Q: The target is a DUF493 domain-containing protein from Gammaproteobacteria: MHLNEELWEFPCEFPLKVMGPSEAPLQTIFGAIINKYLPEFDPSTLGIKKSRTGKHQSVTATLWVTDKKQVLGLYEDLAAHQENSSDISLVL

The starting binder is a nanobody, numbered sequentially along its chain: QVQLVESGGGLVQAGGSLRLACIASGRTSSLQVMAWFRQAPGKEREFVAAIVLEIGAAYYGESVKGRFTISRDNAKNTVYLQMNRLKPEDTAVYFCAARRSLLGALAFPENYDFWGQGTQVTVSS

Predicted structure:
Amino acid sequence: MHLNEELWEFPCEFPLKVMGPSEAPLQTIFGAIINKYLPEFDPSTLGIKKSRTGKHQSVTATLWVTDKKQVLGLYEDLAAHQENSSDISLVL
Amino acid sequence: QVQLVESGGGLVQAGGSLRLACIASGRTSSLQVMAWFRQAPGKEREFVAAIVLEIGAAYYGESVKGRFTISRDNAKNTVYLQMNRLKPEDTAVYFCAARRSLLGALAFPENYDFWGQGTQVTVSS
């Protein structure tokens, strides 16, 4: 057994925020990516905020992750979506 | 325990390209994320790009998406920033940053453990 600070990061909270145009289906996109790795997550709990002008939105989750593979998978899928689509303009 | 050294900065005409490199040395096996930030005089540091080293997943600030590409060579402990279609507003000191944690917002400088000295990029009109 070894004690490594990296190994003791889990389980933990993993806050994520995605931003994009208000017309984009961000809650659906983000919820589906999350459910791929956290099947019991309820997408209706996602926090949605609109910009003052209404042109942009943000969708926020605070996820309970239990291993590194969940975090890496979320990062990989979000990056792919940002690259291939205008629906996600920023991942925080 | 980790040192970061940037190179590749300089003076370039608008529309041109530059490639920055950041070489990490020391206890680099613990690093999970490397990133580029930039700071123009009188402005706050701005997130440019980040890469998750294990999987190569890359993220970009809105102002550089489509023009800049972050990449990595894990065997050389090096991260690159290819900057294309440069504009005068890209003029800044570019800083390499690295962190040991996968967790925390990628765009926030306070989440990074190690920083380079910076390299100047100047884009003339």
């Amino acid at each position: 057994m070894h004690l490594n600070e990296e190994l003791w990061e889990f389980p933990c909270e993993f806050p994520l925020k995605v931003m994009g145009p208000s017309e984009a289906p961000l809650q659906t996109i983000f919820g589906a990516i999350i459910n791929k790795y956290l099947p019991e997550f309820d997408p209706s709990t996602l926090g949605i905020k609109k910009s003052r002008t209404g042109k942009h939105q943000s969708v926020t989750a605070t996820l309970w992750v239990t291993d590194k593979k969940q975090v890496l998978g979320l990062y990989e899928d979000l990056a792919a979506h940002q690259e291939n689509s205008s629906d996600i303009s920023l991942v925080l | 325990q980790v040192q970061l050294v940037e190179s590749g900065g300089g003076l370039v005409q608008a529309g041109g390209s530059l490639r920055l490199a950041c070489i990490a040395s020391g206890r680099t096996s613990s690093l999970q994320v490397m990133a580029w930030f930039r700071q123009a005089p009188g402005k706050e540091r701005e997130f440019v790009a980040a890469i998750v080293l294990e999987i190569g997943a890359a993220y970009y600030g809105e102002s550089v998406k489509g023009r800049f590409t972050i990449s990595r060579d894990n065997a050389k402990n090096t991260v690159y920033l290819q900057m294309n279609r440069l504009k005068p507003e890209d003029t800044a000191v570019y800083f390499c940053a690295a962190r040991r944690s996968l967790l925390g917002a990628l765009a926030f400088p306070e989440n990074y453990d190690f920083w380079g000295q910076g390299t100047q990029v100047t884009v003339s009109s």

A: All structures and outcomes here are computed, with binding judged from predicted interfaces rather than measured.

Q: The first mutant is Y59S+L102V. The binder's Tyr59, in CDR2, lies against the target's Tyr75, Leu78, Ala79 and Val91 and hydrogen-bonds to the Tyr75 backbone. Its Leu102, in CDR3, touches Lys68, Val71, Leu72 and Tyr75. What happens?

A: It comes out behind in the prediction, so the starting design remains the baseline. Ser59 only grazes the target's Gln82 and Val91. Val102 gives up its packing against Leu72 and Tyr75, though the binder's Leu103 picks up Phe10. Both smaller side chains probably leave hydrophobic surface uncovered, but this mutant cannot separate their effects.

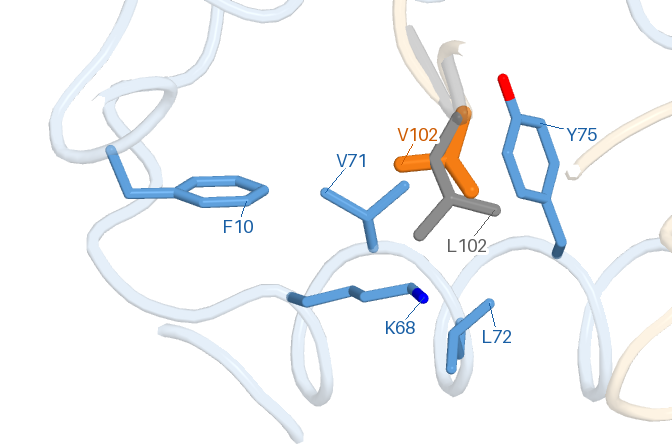
L102V is shown near the target's Phe10, Lys68, Val71, Leu72 and Tyr75, with the old side chain gray, the new one orange and target residues blue. Throughout, dashed lines are the polar contacts of just the one model drawn; the description keeps to bonds found in a majority of the models.

Q: What about Y59R+L103K? Along with Tyr59, this replaces CDR3's Leu103, which rests on the target's Cys12, Phe14 and Val71.

A: The predicted loss is large. No reliable binding pose emerges, so there are no new contacts to read. Putting positive charges into largely nonpolar patches is probably costly, though either change could be responsible.

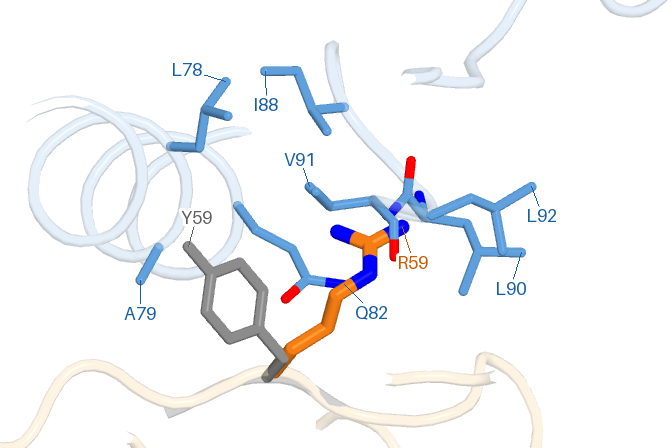
Y59R is overlaid on the baseline's pose, near the target's Leu78, Ala79, Gln82 and Val91.

Q: The binder's Ile55, in CDR2, touches Leu72 and Glu76 on a target helix. How does I55V fare?

A: It comes out about level, and the baseline keeps isoleucine. Val55 loses Glu76 but holds Leu72, which the binder's Glu54 now touches too. A shorter branched hydrophobic side chain seems sufficient here.

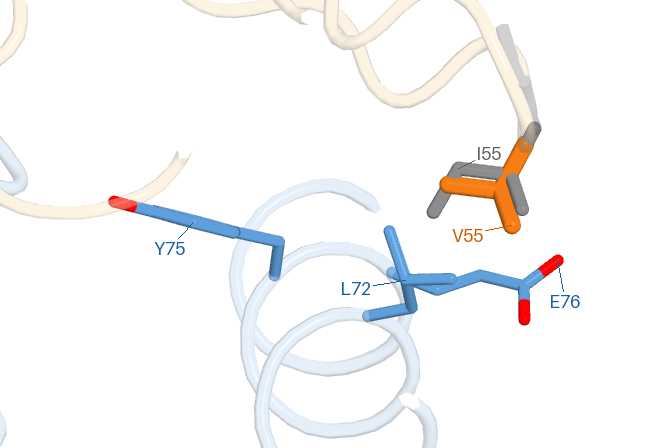
I55V is shown with the target's Leu72, Tyr75 and Glu76.

Q: And L102F? The binder's Leu102 fits against Lys68, Val71, Leu72 and Tyr75 of that helix, and its backbone hydrogen-bonds to Tyr75.

A: This mutant falls far behind in the prediction. Phe102 keeps all those contacts and adds the target's Trp8 and Phe14, while the binder's Leu103 trades Val71 for Trp8. The ring may crowd its neighbor out of position, although the contacts alone hardly explain so large a drop.

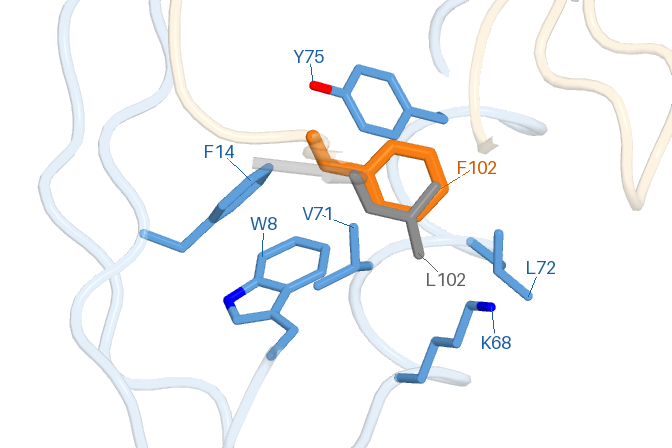
L102F is shown among the target's Trp8, Phe14, Lys68, Val71, Leu72 and Tyr75.

Q: L103Y puts a ring where the binder's leucine meets Cys12, Phe14 and Val71. What is the result?

A: A predicted loss. Tyr103 keeps the target's Cys12 and Phe14 and reaches Trp8, but leaves Val71. A compact aliphatic side chain may be better at filling the space between strand and helix.

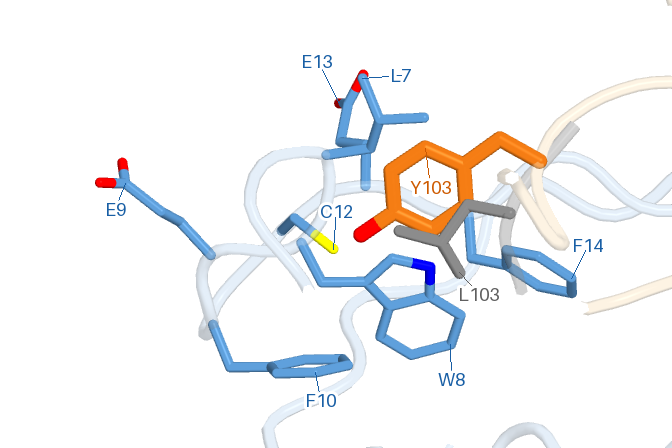
L103Y is shown beside the target's Trp8, Phe10, Cys12 and Phe14.

Q: What does I55G do, removing the binder side chain that touches Leu72 and Glu76?

A: It comes out behind. Gly55 merely brushes Glu76. The binder's Glu54 gains the target's Leu72 and its Ala57 gains Tyr75, apparently without making up the difference. Since valine is tolerated, hydrophobic cover on Leu72 looks like the useful job of position 55.

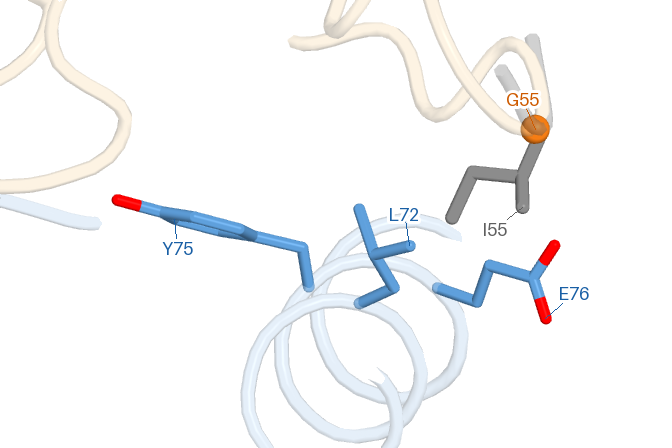
I55G is shown next to the target's Leu72, Tyr75 and Glu76.

Q: Next is L102R, at the binder leucine lying against Lys68, Val71, Leu72 and Tyr75. How does it compare?

A: It brings a large predicted loss, and the model finds no convincing pose. Arginine would carry a charge into a mostly hydrophobic site, next to the target's positive Lys68, and both features plausibly work against it.

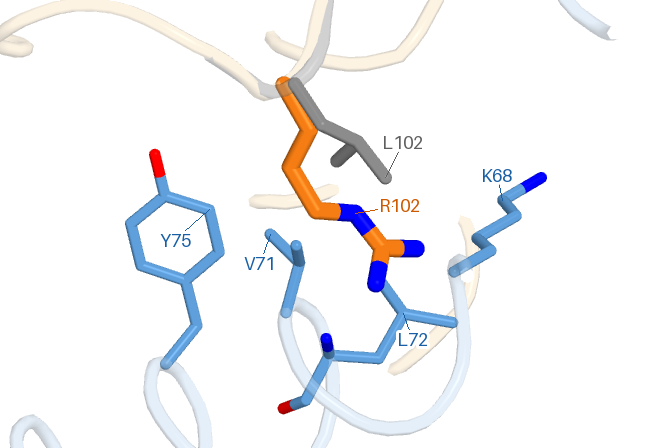
L102R is overlaid on the baseline's pose, with the target's Lys68, Val71, Leu72 and Tyr75.

Q: R99N+S101R alters CDR3, where Arg99 only skims the target's Tyr75 and Ser101 is barely within reach of Glu9. What follows?

A: The pair lands behind the baseline. Asn99 has no lasting contact, while Arg101 lies against the target's Leu7 and Trp8. The binder's Gln32 and Leu102 also reach Trp8, and Glu54 reaches Leu72. However, Leu102 loses Lys68, Leu72 and its backbone hydrogen bond to Tyr75. That disturbance may be the cost, though it cannot be pinned on either change.

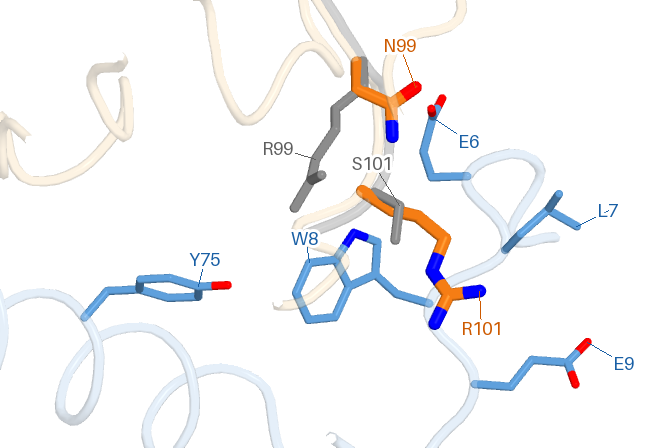
R99N+S101R is shown with the target's Leu7, Trp8, Glu9 and Tyr75.

Q: What about I55K, replacing the binder isoleucine that touches Leu72 and the acidic Glu76?

A: The prediction is a loss. Lys55 lies against Glu76, as the binder's Ala57 now does, but forms no salt bridge and lets go of Leu72. As with glycine, losing the hydrophobic contact is the likely reason.

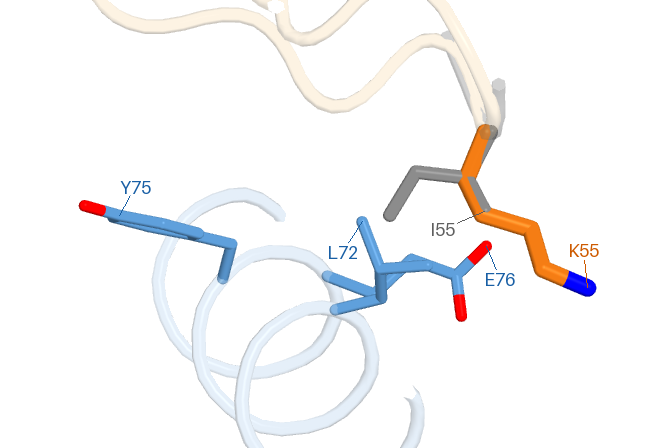
I55K is shown alongside the target's Leu72, Tyr75 and Glu76.

Q: How does L102V do alone, shortening the binder's side chain against Lys68, Val71, Leu72 and Tyr75?

A: It comes out behind. Val102 keeps Val71 and the backbone hydrogen bond and adds the target's Trp8, but no longer packs against Lys68, Leu72 or Tyr75. The binder's Glu54 picks up Leu72. Valine seems too short to span this site, and may account for some of the first mutant's loss.

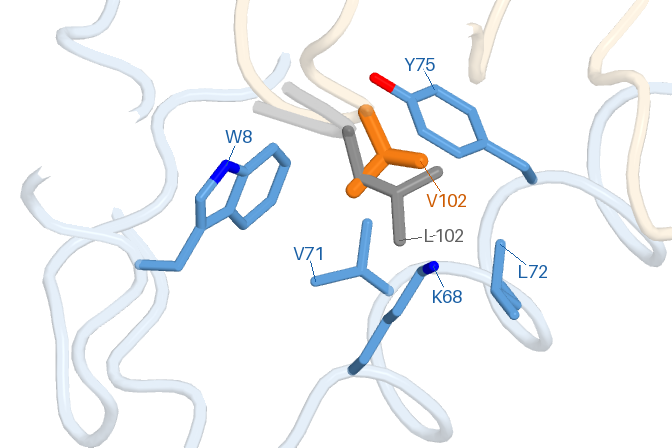
L102V is shown with the target's Trp8, Lys68, Val71, Leu72 and Tyr75.

Q: Now S101I+L103I. The binder's Ser101 just grazes Glu9, and its Leu103 sits on Cys12, Phe14 and Val71. Where does this land?

A: It comes out ahead in the prediction, and both changes enter the baseline. Ile101 lies against Leu7 and Trp8 in the target's N-terminal loop. Ile103 exchanges Cys12 for Trp8 while keeping Phe14 and Val71. Unlike the Arg101 mutant, this one reaches the loop with Leu102's contacts intact. The added hydrophobic packing probably helps, but neither change can be credited alone.

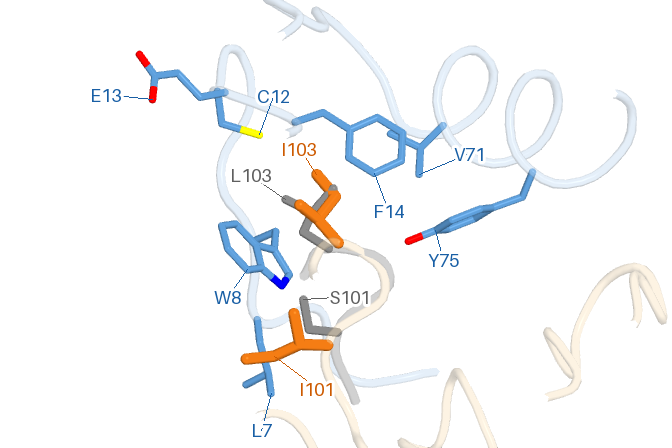
S101I+L103I is shown among the target's Leu7, Trp8, Cys12, Phe14 and Val71.

Q: On that baseline, what does R99S+I101P do? The binder's Arg99 hardly touches Tyr75, and Ile101 rests on Leu7 and Trp8.

A: It falls far behind, with no dependable pose predicted. Proline restricts the backbone and could distort CDR3 just before Leu102. Arg99 might also support the loop's shape, since both mutants that replace it lose, but each carries a second change.

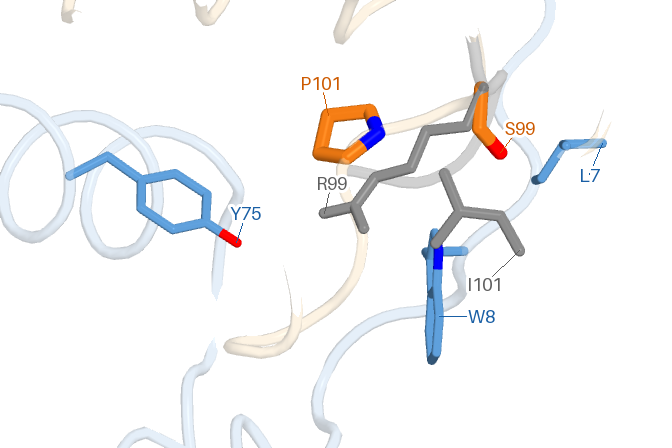
R99S+I101P is overlaid on the baseline's pose, near the target's Leu7, Trp8 and Tyr75.

Q: Y59F removes the hydroxyl from the binder's Tyr59, which hydrogen-bonds to the Tyr75 backbone and packs against Tyr75, Leu78, Ala79 and Val91. What is the effect?

A: A predicted gain, and Phe59 joins the baseline. The hydrogen bond disappears, and the binder's Ile103 slips off Trp8, but the ring keeps all its packing partners. The ring seems to be what matters. Perhaps the hydroxyl's bond does not repay the cost of taking it out of water.

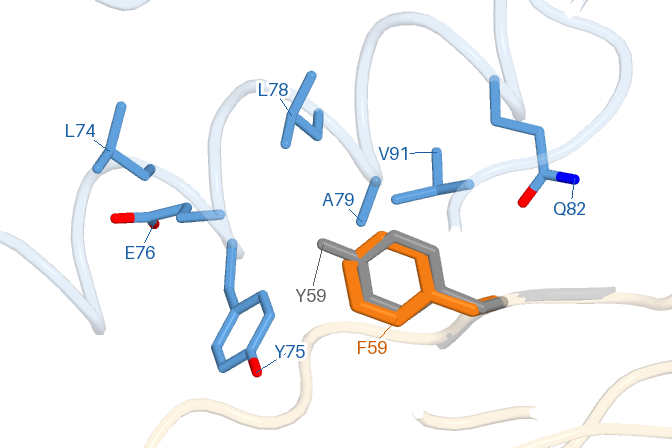
Y59F is shown with the target's Tyr75, Leu78, Ala79, Gln82 and Val91.

Q: CDR3's Arg100 touches the target's Leu7 in this baseline. How does R100V compare?

A: The prediction is essentially unchanged, and Arg100 stays. Val100 makes no steady contact and the binder's Ile101 also loses Leu7, while framework Phe47 gains the target's Leu90. Either the Leu7 contacts are worth little or the new one offsets them.

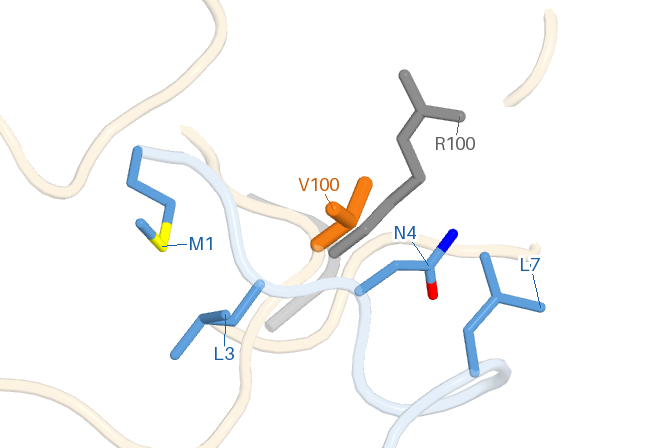
R100V is shown near the target's Met1, Leu3, Asn4 and Leu7.

Q: And F59Q, at the binder ring covering Tyr75, Leu78, Ala79 and Val91?

A: That is a large predicted loss. Of those partners, Gln59 keeps only Val91. In CDR3, Ile103 regains the target's Trp8, Leu106 touches Tyr75 and the Gly104 backbone hydrogen-bonds to Tyr75, yet these do not compensate. A flexible polar side chain appears to be a poor substitute for a broad nonpolar ring, in keeping with the Ser59 and Arg59 mutants.

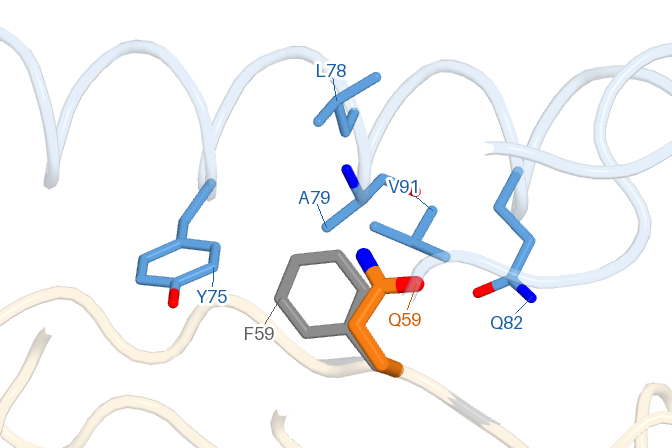
F59Q is shown among the target's Tyr75, Leu78, Ala79, Gln82 and Val91.

Q: What about A57R+I101T? CDR2's Ala57 only brushes the target's Tyr75, Glu76 and Ala79, while the binder's Ile101 touches Leu7.

A: It roughly ties with the baseline, so neither change is kept. Arg57 forms salt bridges with the target's Glu76 and Glu83 and packs along Glu76, Ala79 and Ala80. The binder's Ile55 and Leu106 gain Tyr75, and Ile103 gains Cys12. Against that, Thr101 has no stable contact, the binder's Gln32 loses its hydrogen bond to Lys68, and its Lys65 loses one to the Ile88 backbone. Gains and losses may cancel, leaving the worth of Arg57 alone unknown.

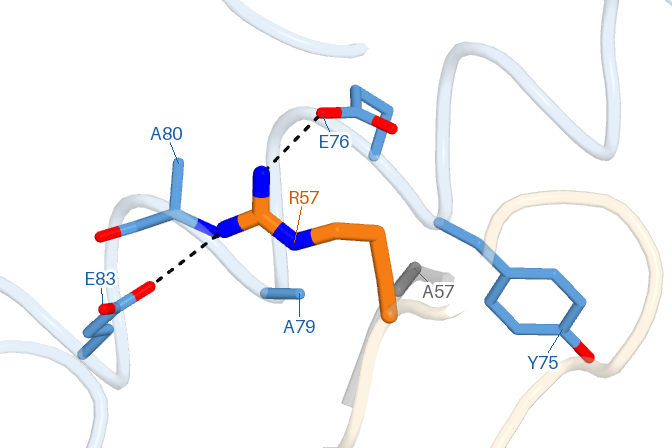
A57R is shown with the target's Tyr75, Glu76, Ala79, Ala80 and Glu83.

Q: How does L102H fare, where the binder's leucine still meets Lys68, Val71, Leu72 and Tyr75?

A: It comes out behind in the prediction. His102 keeps Val71, Leu72 and the backbone hydrogen bond and adds the target's Trp8, but stops packing against Lys68 and Tyr75. The binder's Leu106 gains Tyr75. A flat, polar ring probably matches this site less well than leucine does.

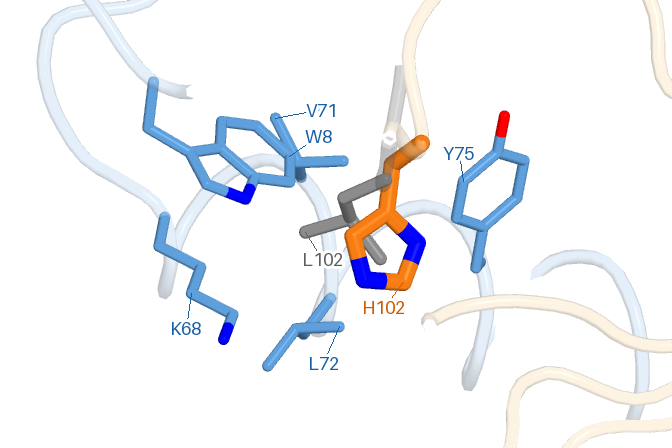
L102H is shown beside the target's Trp8, Lys68, Val71, Leu72 and Tyr75.

Q: Which design is best overall?

A: The one carrying Y59F+S101I+L103I, which comes out far ahead of the start in the prediction and has a confidently modelled interface: QVQLVESGGGLVQAGGSLRLACIASGRTSSLQVMAWFRQAPGKEREFVAAIVLEIGAAFYGESVKGRFTISRDNAKNTVYLQMNRLKPEDTAVYFCAARRILIGALAFPENYDFWGQGTQVTVSS

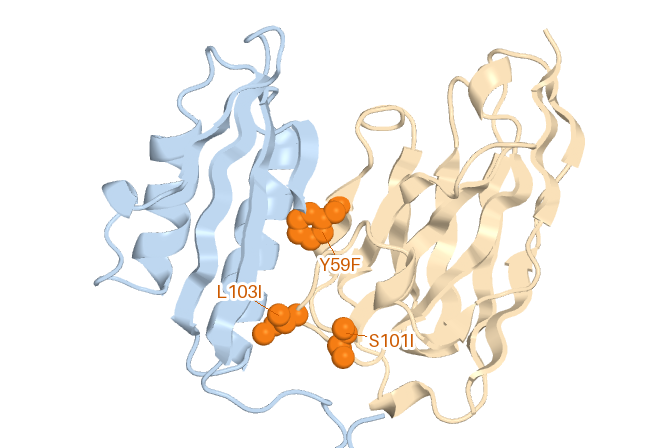
The whole final complex is shown with the target pale blue, the binder pale orange and the side chains that differ from the start as orange spheres.

Q: What does this target want from a binder?

A: The predictions favor well-fitted hydrophobic side chains along the target's helix around Val71, Leu72 and Tyr75. Binder positions 59 and 102 appear to carry the interface. Position 59 does best with phenylalanine over Tyr75, Leu78, Ala79 and Val91. At 102, leucine beats shorter, bulkier, polar and charged replacements alike.

In support, position 55 favors isoleucine or valine against the target's Leu72, and 103 favors leucine or isoleucine between Phe14 and Val71. Isoleucines at 101 and 103 help as a pair, while the Leu7 contacts seem dispensable. The best model also keeps polar contacts, untested by direct changes, from the binder's Gln32 and Glu54 to the target's Lys68, and from framework Tyr60, Glu62 and Lys65 to the stretch between Gln82 and Ser89.

The predictions argue against charges in the hydrophobic patches, rings at 102 or 103, glycine at 55 and glutamine at 59. Replacing Arg99 or putting proline at 101 is suspect, though neither is isolated. Extra contacts do not ensure a predicted gain, especially when the packing at 59 or 102 is disturbed.